Biochemist: The target is an Immunity protein 35 domain-containing protein from Actinomycetes, possibly just one domain of it: MGAKVMDIEQLMDKLGRSGVTVILKVDDERMAEGGEPWTLVMSGPGLGEQGFIRAESSSLNDCLEQGFVRLRARPGDWEWLTEIL

The starting binder is a nanobody: EVQLLESGGGEVQPGGSLRLSCAASGFLSSYDWLSWYRQAPGKQREWVSTIIDIDDSIYAESVKGRFTISRDNAKNTLYLQMSSLRAEDTAVYYCAKLKPGGVEEVGEEDVEYWGQGTLVTVKP

Structure prediction before any mutation:
Amino acid sequence: MGAKVMDIEQLMDKLGRSGVTVILKVDDERMAEGGEPWTLVMSGPGLGEQGFIRAESSSLNDCLEQGFVRLRARPGDWEWLTEIL
Amino acid sequence: EVQLLESGGGEVQPGGSLRLSCAASGFLSSYDWLSWYRQAPGKQREWVSTIIDIDDSIYAESVKGRFTISRDNAKNTLYLQMSSLRAEDTAVYYCAKLKPGGVEEVGEEDVEYWGQGTLVTVKP
Repeated sequence: MGAKVMDIEQLMDKLGRSGVTVILKVDDERMAEGGEPWTLVMSGPGLGEQGFIRAESSSLNDCLEQGFVRLRARPGDWEWLTEIL
Repeated sequence: EVQLLESGGGEVQPGGSLRLSCAASGFLSSYDWLSWYRQAPGKQREWVSTIIDIDDSIYAESVKGRFTISRDNAKNTLYLQMSSLRAEDTAVYYCAKLKPGGVEEVGEEDVEYWGQGTLVTVKP
């Protein structure tokens, strides 16, 4: 029995429909150089006029949670994120 | 400490191309987040592009398809290849190194080191 597994497919589909491009990766070169294994980047018109969102963490769930705190702070309808996390 | 120095700015006709360079002195790791920002006269500085690693980069919507960010780790240099330039691309362009492990805020608080800037003027 493990921790609840987030439905990544549902998450990425809803973000894409909201105009958000999502990069979620583990990078072997970054890990070999001492960086955090997980990287999340969100960009695209769904974020409004400015910037992008990034997060790096030792775990996927922490990475997503950090990124989604920032996404929820932006204009738009993001309350559904709390139902997925 | 890292120092960043941009070069390659200048005047260009609409539709033209320029390549900006940003030479870094001091220590940069291959996983440091490097970005370009720009500031047009009378406007707030805005994000242009970020390189995540050698294979992945992201772009502001206004430059997507026209600008390409890259880095040369052996030369400790970040580049911005700009093409199909428009008058609205006129700005001072800044190279930036982002703070380690940060969650990016819109604006300047996520930047650890800034360059001095290089002016790009696209004629009307």

What does the site look like?

Structural biologist: The target's strands carry Ile23, Lys25, Val41 and the stretch from Ile53 to Glu56, with Phe52 in an adjoining loop. Its helices contribute Glu29, Arg30, Gln66 and Arg70. Numbering is sequential along each chain, without an antibody scheme. All structures and outcomes here are computed predictions, not measurements.

Biochemist: Take I52F with V106S. Binder Ile52, in CDR2, touches target Val41 and has a backbone hydrogen bond with Arg30. Binder Val106, in CDR3, grazes target Arg74. Would this mature affinity?

Structural biologist: Yes, predicted affinity improves, and both mutations stay. Binder Phe52 lies against target Ile23, Thr39 and Val41, while binder Ser106 hydrogen-bonds to the backbone of the target's own Phe52. Either broader packing or backbone pairing could be responsible.

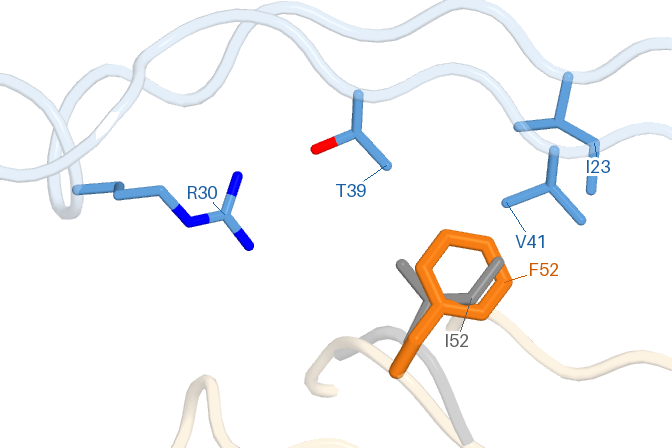
Binder mutation I52F, with the old side chain gray, the new one orange, and target Ile23, Arg30, Thr39 and Val41 blue. Dashes in these pictures mark polar contacts in a single prediction; the description keeps to bonds found in a majority of the models.

Biochemist: Now I58A, L98R, E105G and S106T. The old residues contact, respectively, target Val41 and Phe52; Arg54; Arg70 and Arg74; and Gly51 and Phe52. Which way does binding move?

Structural biologist: Sharply downward in the prediction, so they are dropped. The binder cannot be placed reliably, leaving its contacts unknown. Removing binder Glu105's salt bridges or putting arginine beside target Arg54 might contribute.

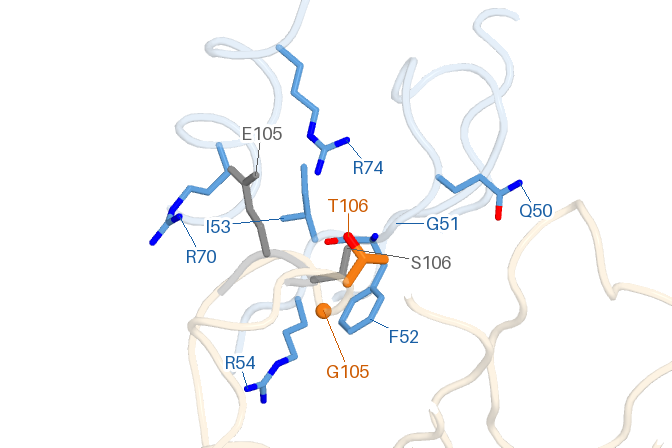
E105G and S106T, overlaid on the earlier design's pose, with target Phe52, Arg70 and Arg74.

Biochemist: Consider Y31H with E104V. Binder Tyr31, in CDR1, touches target Asp27, Glu29, Arg30 and Glu33, and binder Glu104 pairs backbones with target Arg54. Does this retain, exceed or fall short of the best design so far?

Structural biologist: It retains predicted binding and is not adopted. Binder His31 keeps only target Arg30, while valine preserves the backbone pairing, which apparently needs no acidic side chain.

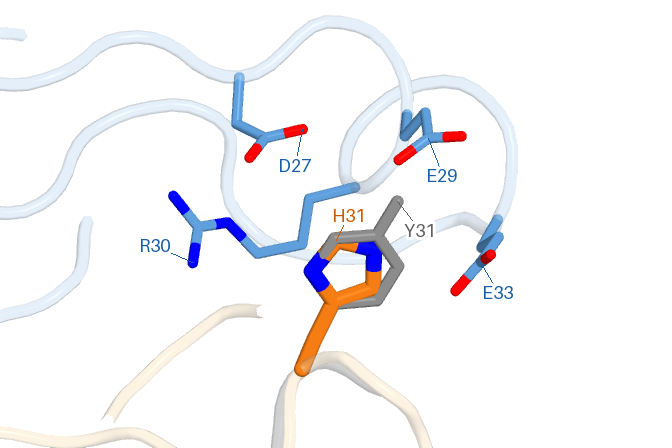
Y31H with target Asp27, Glu29, Arg30 and Glu33.

Biochemist: T50W enlarges a CDR2 threonine resting on target Phe52. Is that affinity-maturing?

Structural biologist: No, predicted affinity erodes badly, so threonine stays. Tryptophan also reaches target Arg54, but binder Tyr31, Trp33 and Phe52 lose contacts. Its bulk probably displaces its neighbours.

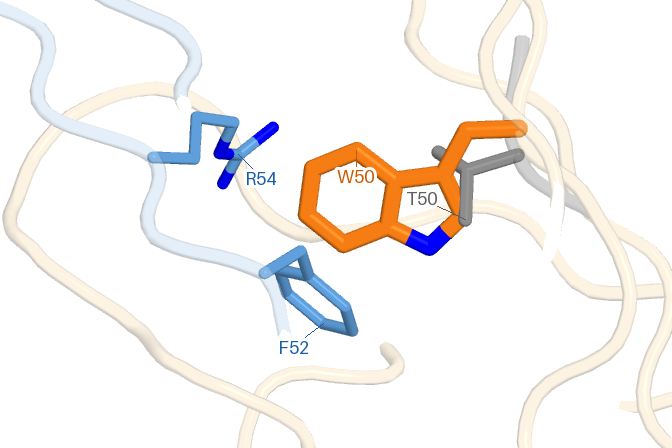
T50W beside target Phe52 and Arg54.

Biochemist: What about W33L, G102E, E104D and D110N? Binder Trp33, in CDR1, covers target Thr39, Val41, Arg54 and Glu56. In CDR3, Gly102 and Glu104 pair with the target's backbone, and binder Asp110 salt-bridges target Arg54. Up or down?

Structural biologist: Modelled binding deteriorates steeply, and none is kept. Binder Leu33 touches only target Arg54, which gains a salt bridge from binder Asp104 but loses that from position 110. Backbone pairing survives, so thinner packing is a plausible cause.

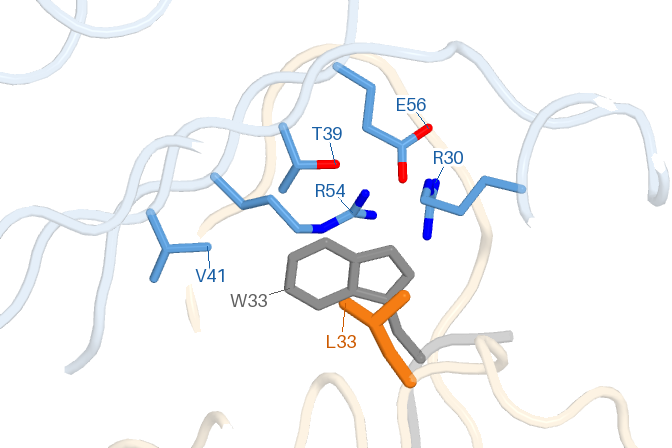
W33L with target Thr39, Val41, Arg54 and Glu56.

Biochemist: Y31H and E104V return with W33T and D56Y, replacing that same tryptophan and a CDR2 aspartate salt-bridged to target Lys25. How does this compare with the best design so far?

Structural biologist: It exceeds it in predicted binding, and all four carry forward. Binder Tyr56 meets target Ile23 and Val41 and hydrogen-bonds to Ser43. Binder Thr33 hydrogen-bonds to target Arg54, and binder His31 to target Asp27 and Glu29. The returning pair was neutral before, suggesting the gain involves W33T, D56Y or both. Tyrosine's ring should suit that hydrophobic patch.

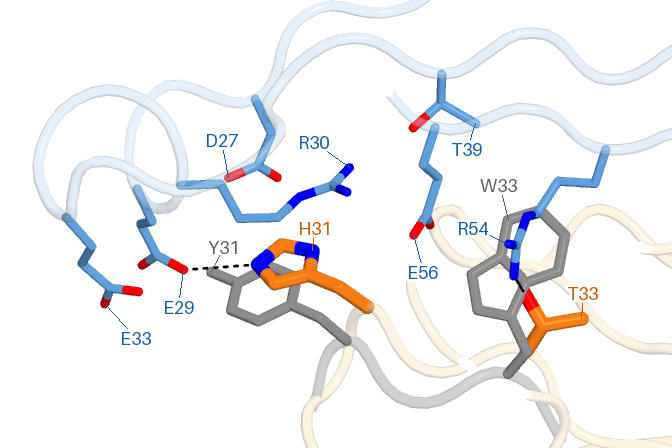
Y31H and W33T with target Asp27, Glu29, Arg30, Arg54 and Glu56.

Biochemist: Next come I58V, P100S, V104T and S106P. Binder Ile58 touches target Ser43 and, like binder Ser106, target Phe52. Binder Pro100 makes little contact, and Val104 lies along target Arg54. Does affinity mature?

Structural biologist: No, computed affinity falls heavily, and the set is discarded. Binder Thr104 keeps the backbone pairing with target Arg54 but loses the packing, and binder Lys99 loses its bond there. CDR3 may sit less snugly.

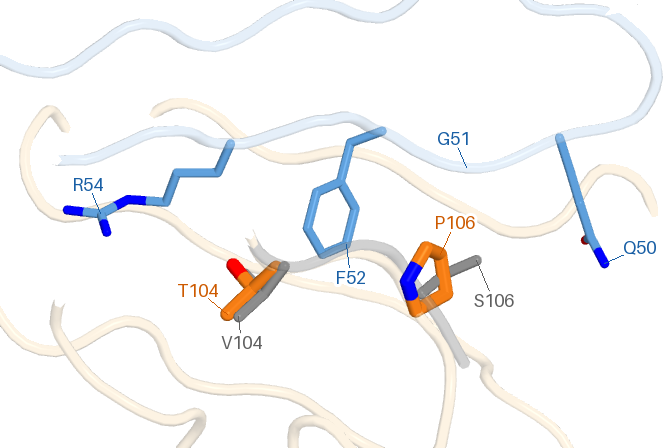
V104T and S106P with target Gln50, Gly51, Phe52 and Arg54.

Biochemist: Suppose T50W comes with G101S. Binder Thr50 still touches target Phe52, and binder Gly101 bonds through its backbone to target Arg54 and Glu56. Which direction?

Structural biologist: Strongly downward, as modelled, so neither stays. Tryptophan spreads onto target Val41 and Arg54, binder Phe52 changes partners, and serine loses the glycine's bonds. Crowding again seems likely, perhaps compounded by a distorted CDR3.

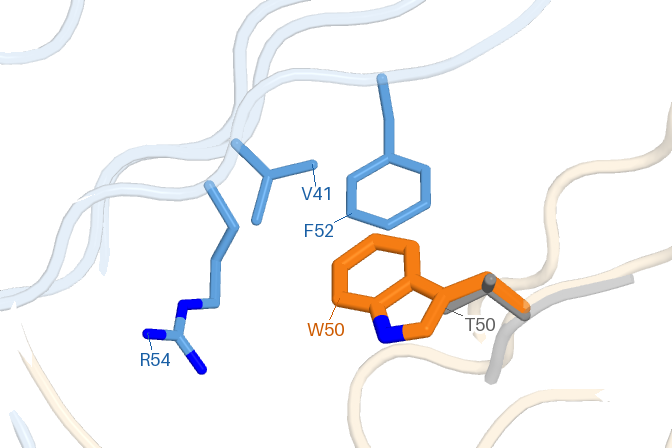
T50W with target Val41, Phe52 and Arg54.

Biochemist: I54G removes a CDR2 side chain lying against target Ile23 and Lys25. Does binding hold, rise or fall?

Structural biologist: Predicted binding rises, making this the best design so far. Glycine only brushes target Lys25, and binder Tyr56 loses its bond to target Ser43, so the contacts don't explain it. Glycine may relieve strain in the loop.

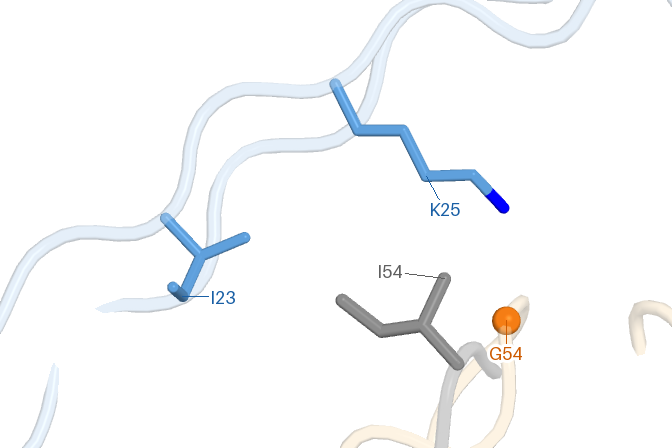
I54G beside target Ile23 and Lys25.

Biochemist: Would D53E, Y59R, K99I and S106F mature affinity? Binder Asp53 salt-bridges target Lys25 and Arg30, near Asp27. Binder Tyr59 skims target Gln50, the lysine's backbone bonds to target Arg54, and the serine touches target Phe52.

Structural biologist: No, a large loss is predicted, and they are set aside. Binder Glu53 keeps the bridges but approaches target Glu56 too, possibly adding repulsion. Binder Arg59 finds no lasting partner, while Ile99 and Phe106 preserve their predecessors' contacts. The cause remains uncertain.

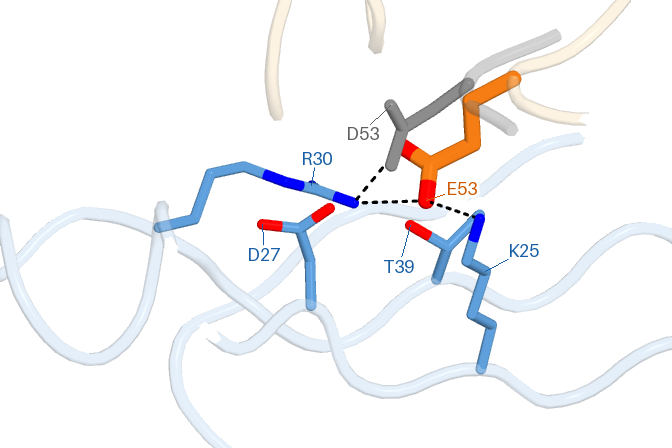
D53E with target Lys25, Asp27, Arg30 and Thr39.

Biochemist: Take H31K, Y56I, G101H and V103Q. In order, the old residues contact target Glu29 and Arg30; Ile23 and Val41; Arg54 and Glu56; and Ala55, Gln66 and Arg70. Where does binding go?

Structural biologist: Far down in the prediction, so none carries forward. Binder Lys31 gains salt bridges to target Asp27 and Glu29, but binder Ile56 leaves target Val41, and binder His101 and Gln103 hardly reach the surface. A loosened CDR3 may outweigh the new charge pairing.

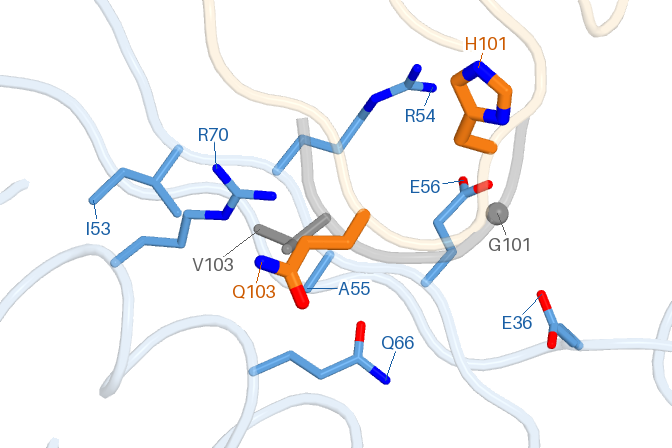
V103Q and G101H with target Arg54, Ala55, Glu56, Gln66 and Arg70.

Biochemist: L98M changes a CDR3 leucine touching target Phe52. Does it match, exceed or trail the best design so far?

Structural biologist: It roughly matches it in computed binding, and leucine stays. Methionine makes only glancing contact, suggesting that close packing here contributes little.

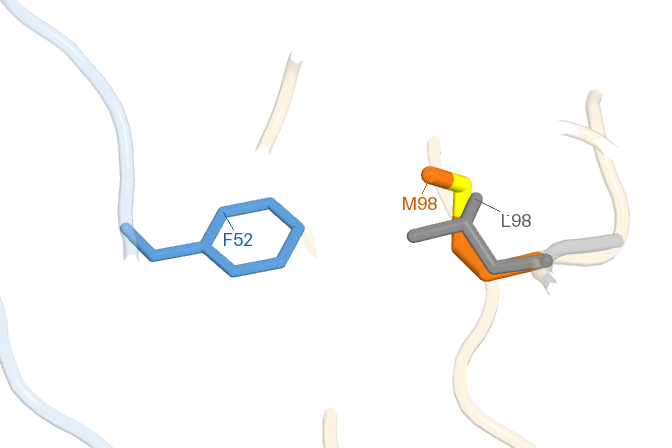
L98M beside target Phe52.

Biochemist: K99Y and G101N alter residues whose backbones bond to target Arg54 and, for the glycine, Glu56. Are they affinity-maturing?

Structural biologist: No, predicted affinity stays flat, and neither is adopted. Binder Asn101 adds contact with target Glu36, and the backbone bonds persist, probably explaining the tolerance. Serine and histidine at 101 lacked those bonds in their designs.

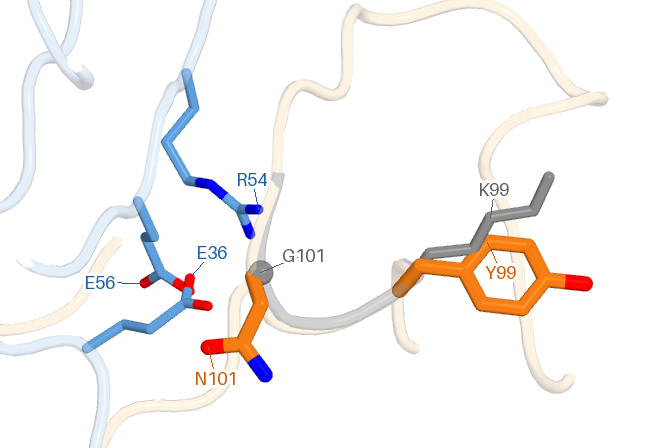
G101N and K99Y with target Glu36, Arg54 and Glu56.

Biochemist: Now F52I with V104R. Binder Phe52 sits against target Val41, Phe52 and Arg54, and binder Val104 against that same arginine. Does binding shift?

Structural biologist: It is predicted to deteriorate greatly, so both are dropped. Binder Ile52 no longer reaches target Phe52, and binder Arg104 puts positive charge beside target Arg54. Lost aromatic packing, repulsion or both could account for it.

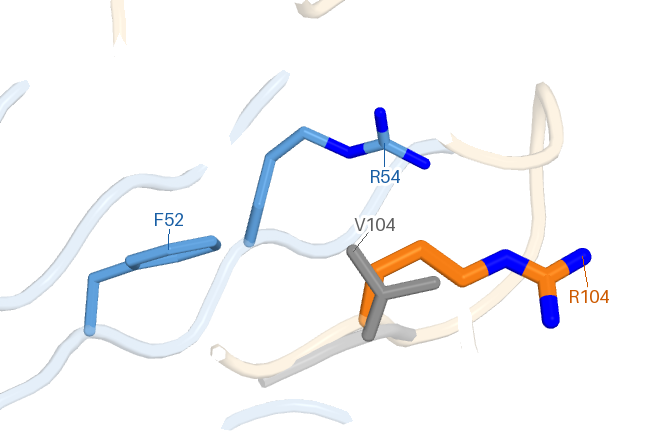
V104R with target Phe52 and Arg54.

Biochemist: And V104L alone, replacing that valine alongside target Arg54? Is binding retained, exceeded or reduced?

Structural biologist: Modelled binding falls far short, so valine remains. Leucine keeps the backbone pairing and adds contact with target Phe52, but binder Lys99 loses its bond to target Arg54. Glutamate was tolerated earlier, so leucine's branched shape may matter more than its length.

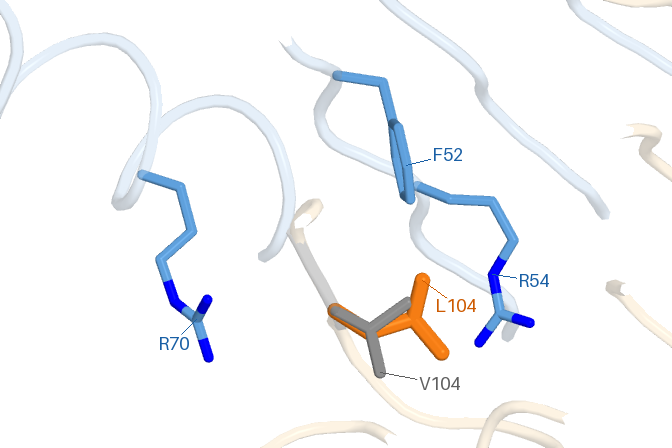
V104L with target Phe52, Arg54 and Arg70.

Biochemist: Combine V104L with H31Y, G54E and Y56D. Binder His31 hydrogen-bonds to target Glu29, the glycine grazes target Lys25, and the tyrosine covers target Ile23 and Val41. Does that mature affinity?

Structural biologist: No, expected affinity erodes severely, and nothing is kept. Binder Asp56 regains its bridge to target Lys25 but gives up the hydrophobic patch. Binder Tyr31 misses target Glu29, and binder Glu54 has no stable partner. V104L alone may suffice to explain the loss.

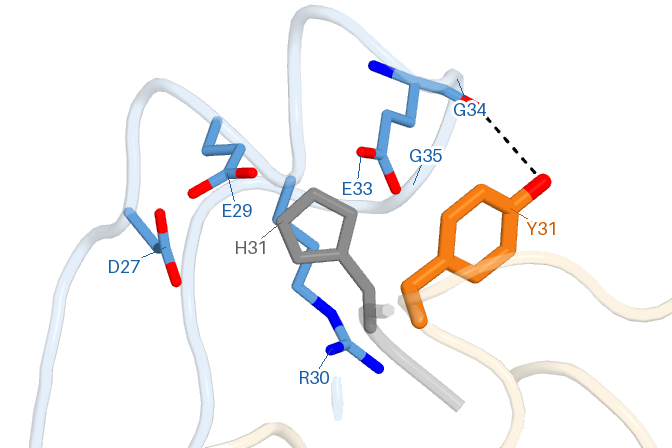
H31Y with target Asp27, Glu29, Arg30 and Glu33.

Biochemist: Consider H31Q, L98I, P100Q and V103Y. The histidine contacts target Glu29 and Arg30, the leucine target Phe52, and the proline very little. The valine nestles against target Ala55, Gln66 and Arg70. Upward or downward?

Structural biologist: Steeply downward by prediction, so these are left behind. Binder Gln31 bonds to target Asp27 and Glu29, but binder Ile98 disengages. Binder Tyr103 takes up target Ile53 and Arg70 as binder Glu105 loses its packing there, suggesting that the ring displaces its neighbour.

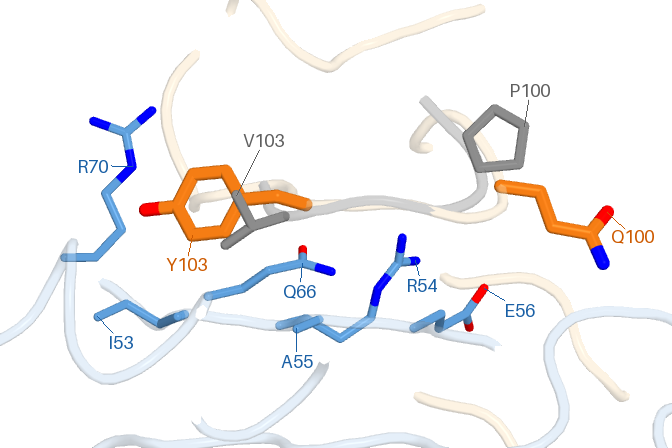
V103Y and P100Q with target Ile53, Arg54, Ala55, Gln66 and Arg70.

Biochemist: S30K replaces a CDR1 serine with no consistent target contact. How does it stand against the best design so far?

Structural biologist: It retains about the same predicted binding and is not taken up. Lysine salt-bridges target Glu29, but the cost of shedding water may cancel that attraction.

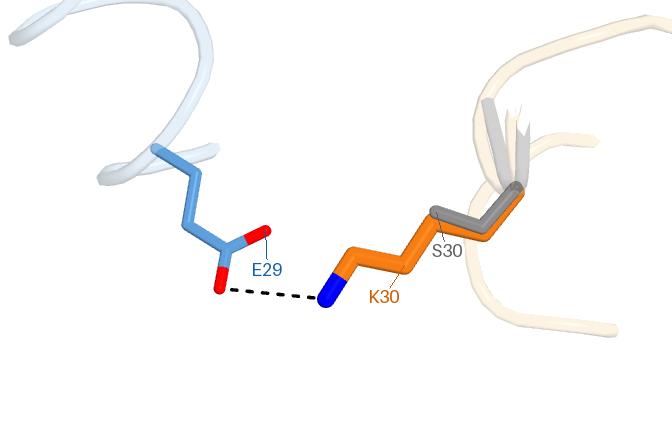
S30K beside target Glu29.

Biochemist: E105H replaces the CDR3 glutamate that touches target Ile53 and salt-bridges target Arg70 and Arg74. Would it mature affinity?

Structural biologist: No, predicted affinity drops sharply, and glutamate stays. Histidine preserves the packing and hydrogen-bonds to target Arg70, but the salt bridges vanish. The negative charge appears to be what matters.

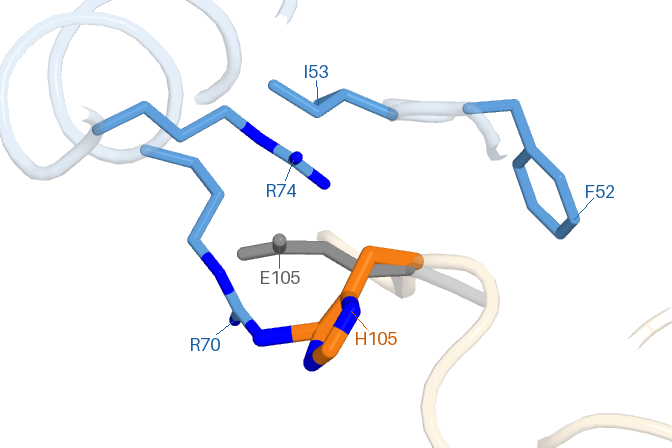
E105H with target Phe52, Ile53, Arg70 and Arg74.

Biochemist: Which design is best overall?

Structural biologist: The one carrying Y31H, W33T, I52F, I54G, D56Y, E104V and V106S. Its interface is confidently modelled, and its predicted binding is much stronger than the starting nanobody's: EVQLLESGGGEVQPGGSLRLSCAASGFLSSHDTLSWYRQAPGKQREWVSTIFDGDYSIYAESVKGRFTISRDNAKNTLYLQMSSLRAEDTAVYYCAKLKPGGVVESGEEDVEYWGQGTLVTVKP

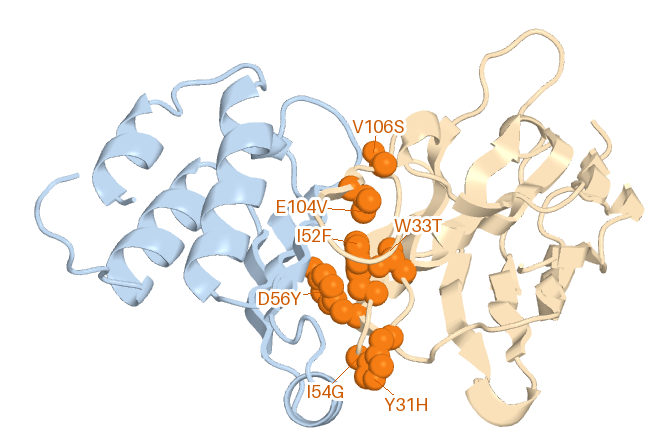
The whole final complex, with the target pale blue, the binder pale orange and side chains that differ from the start as orange spheres.

Biochemist: So what does this target want from a binder?

Structural biologist: The predictions favor a CDR3 whose backbone, at 99, 101, 102 and 104, hydrogen-bonds along the target strand bearing Arg54 and Glu56. Binder side chains at 99 and 101 can vary when those bonds survive. Valine suits 103 and 104, and glutamate at 105 complements target Arg70 and Arg74.

In CDR2, they favor aromatics at 52 and 56 over the patch formed by target Ile23, Val41 and Phe52, though neither mutation appears alone. Binder positions 50 and 54 do best small, as threonine and glycine, with Asp53 bridging target Lys25 and Arg30. In CDR1, the favored design has polar His31 and Thr33 bonding to target Glu29 and Arg54, respectively.

The clearest things to avoid in the binder are tryptophan at 50, leucine at 104 and loss of the charge at 105. Positive charge beside target Arg54 is also suspect. Added contacts alone do not ensure better predicted binding, especially when they disturb those already there.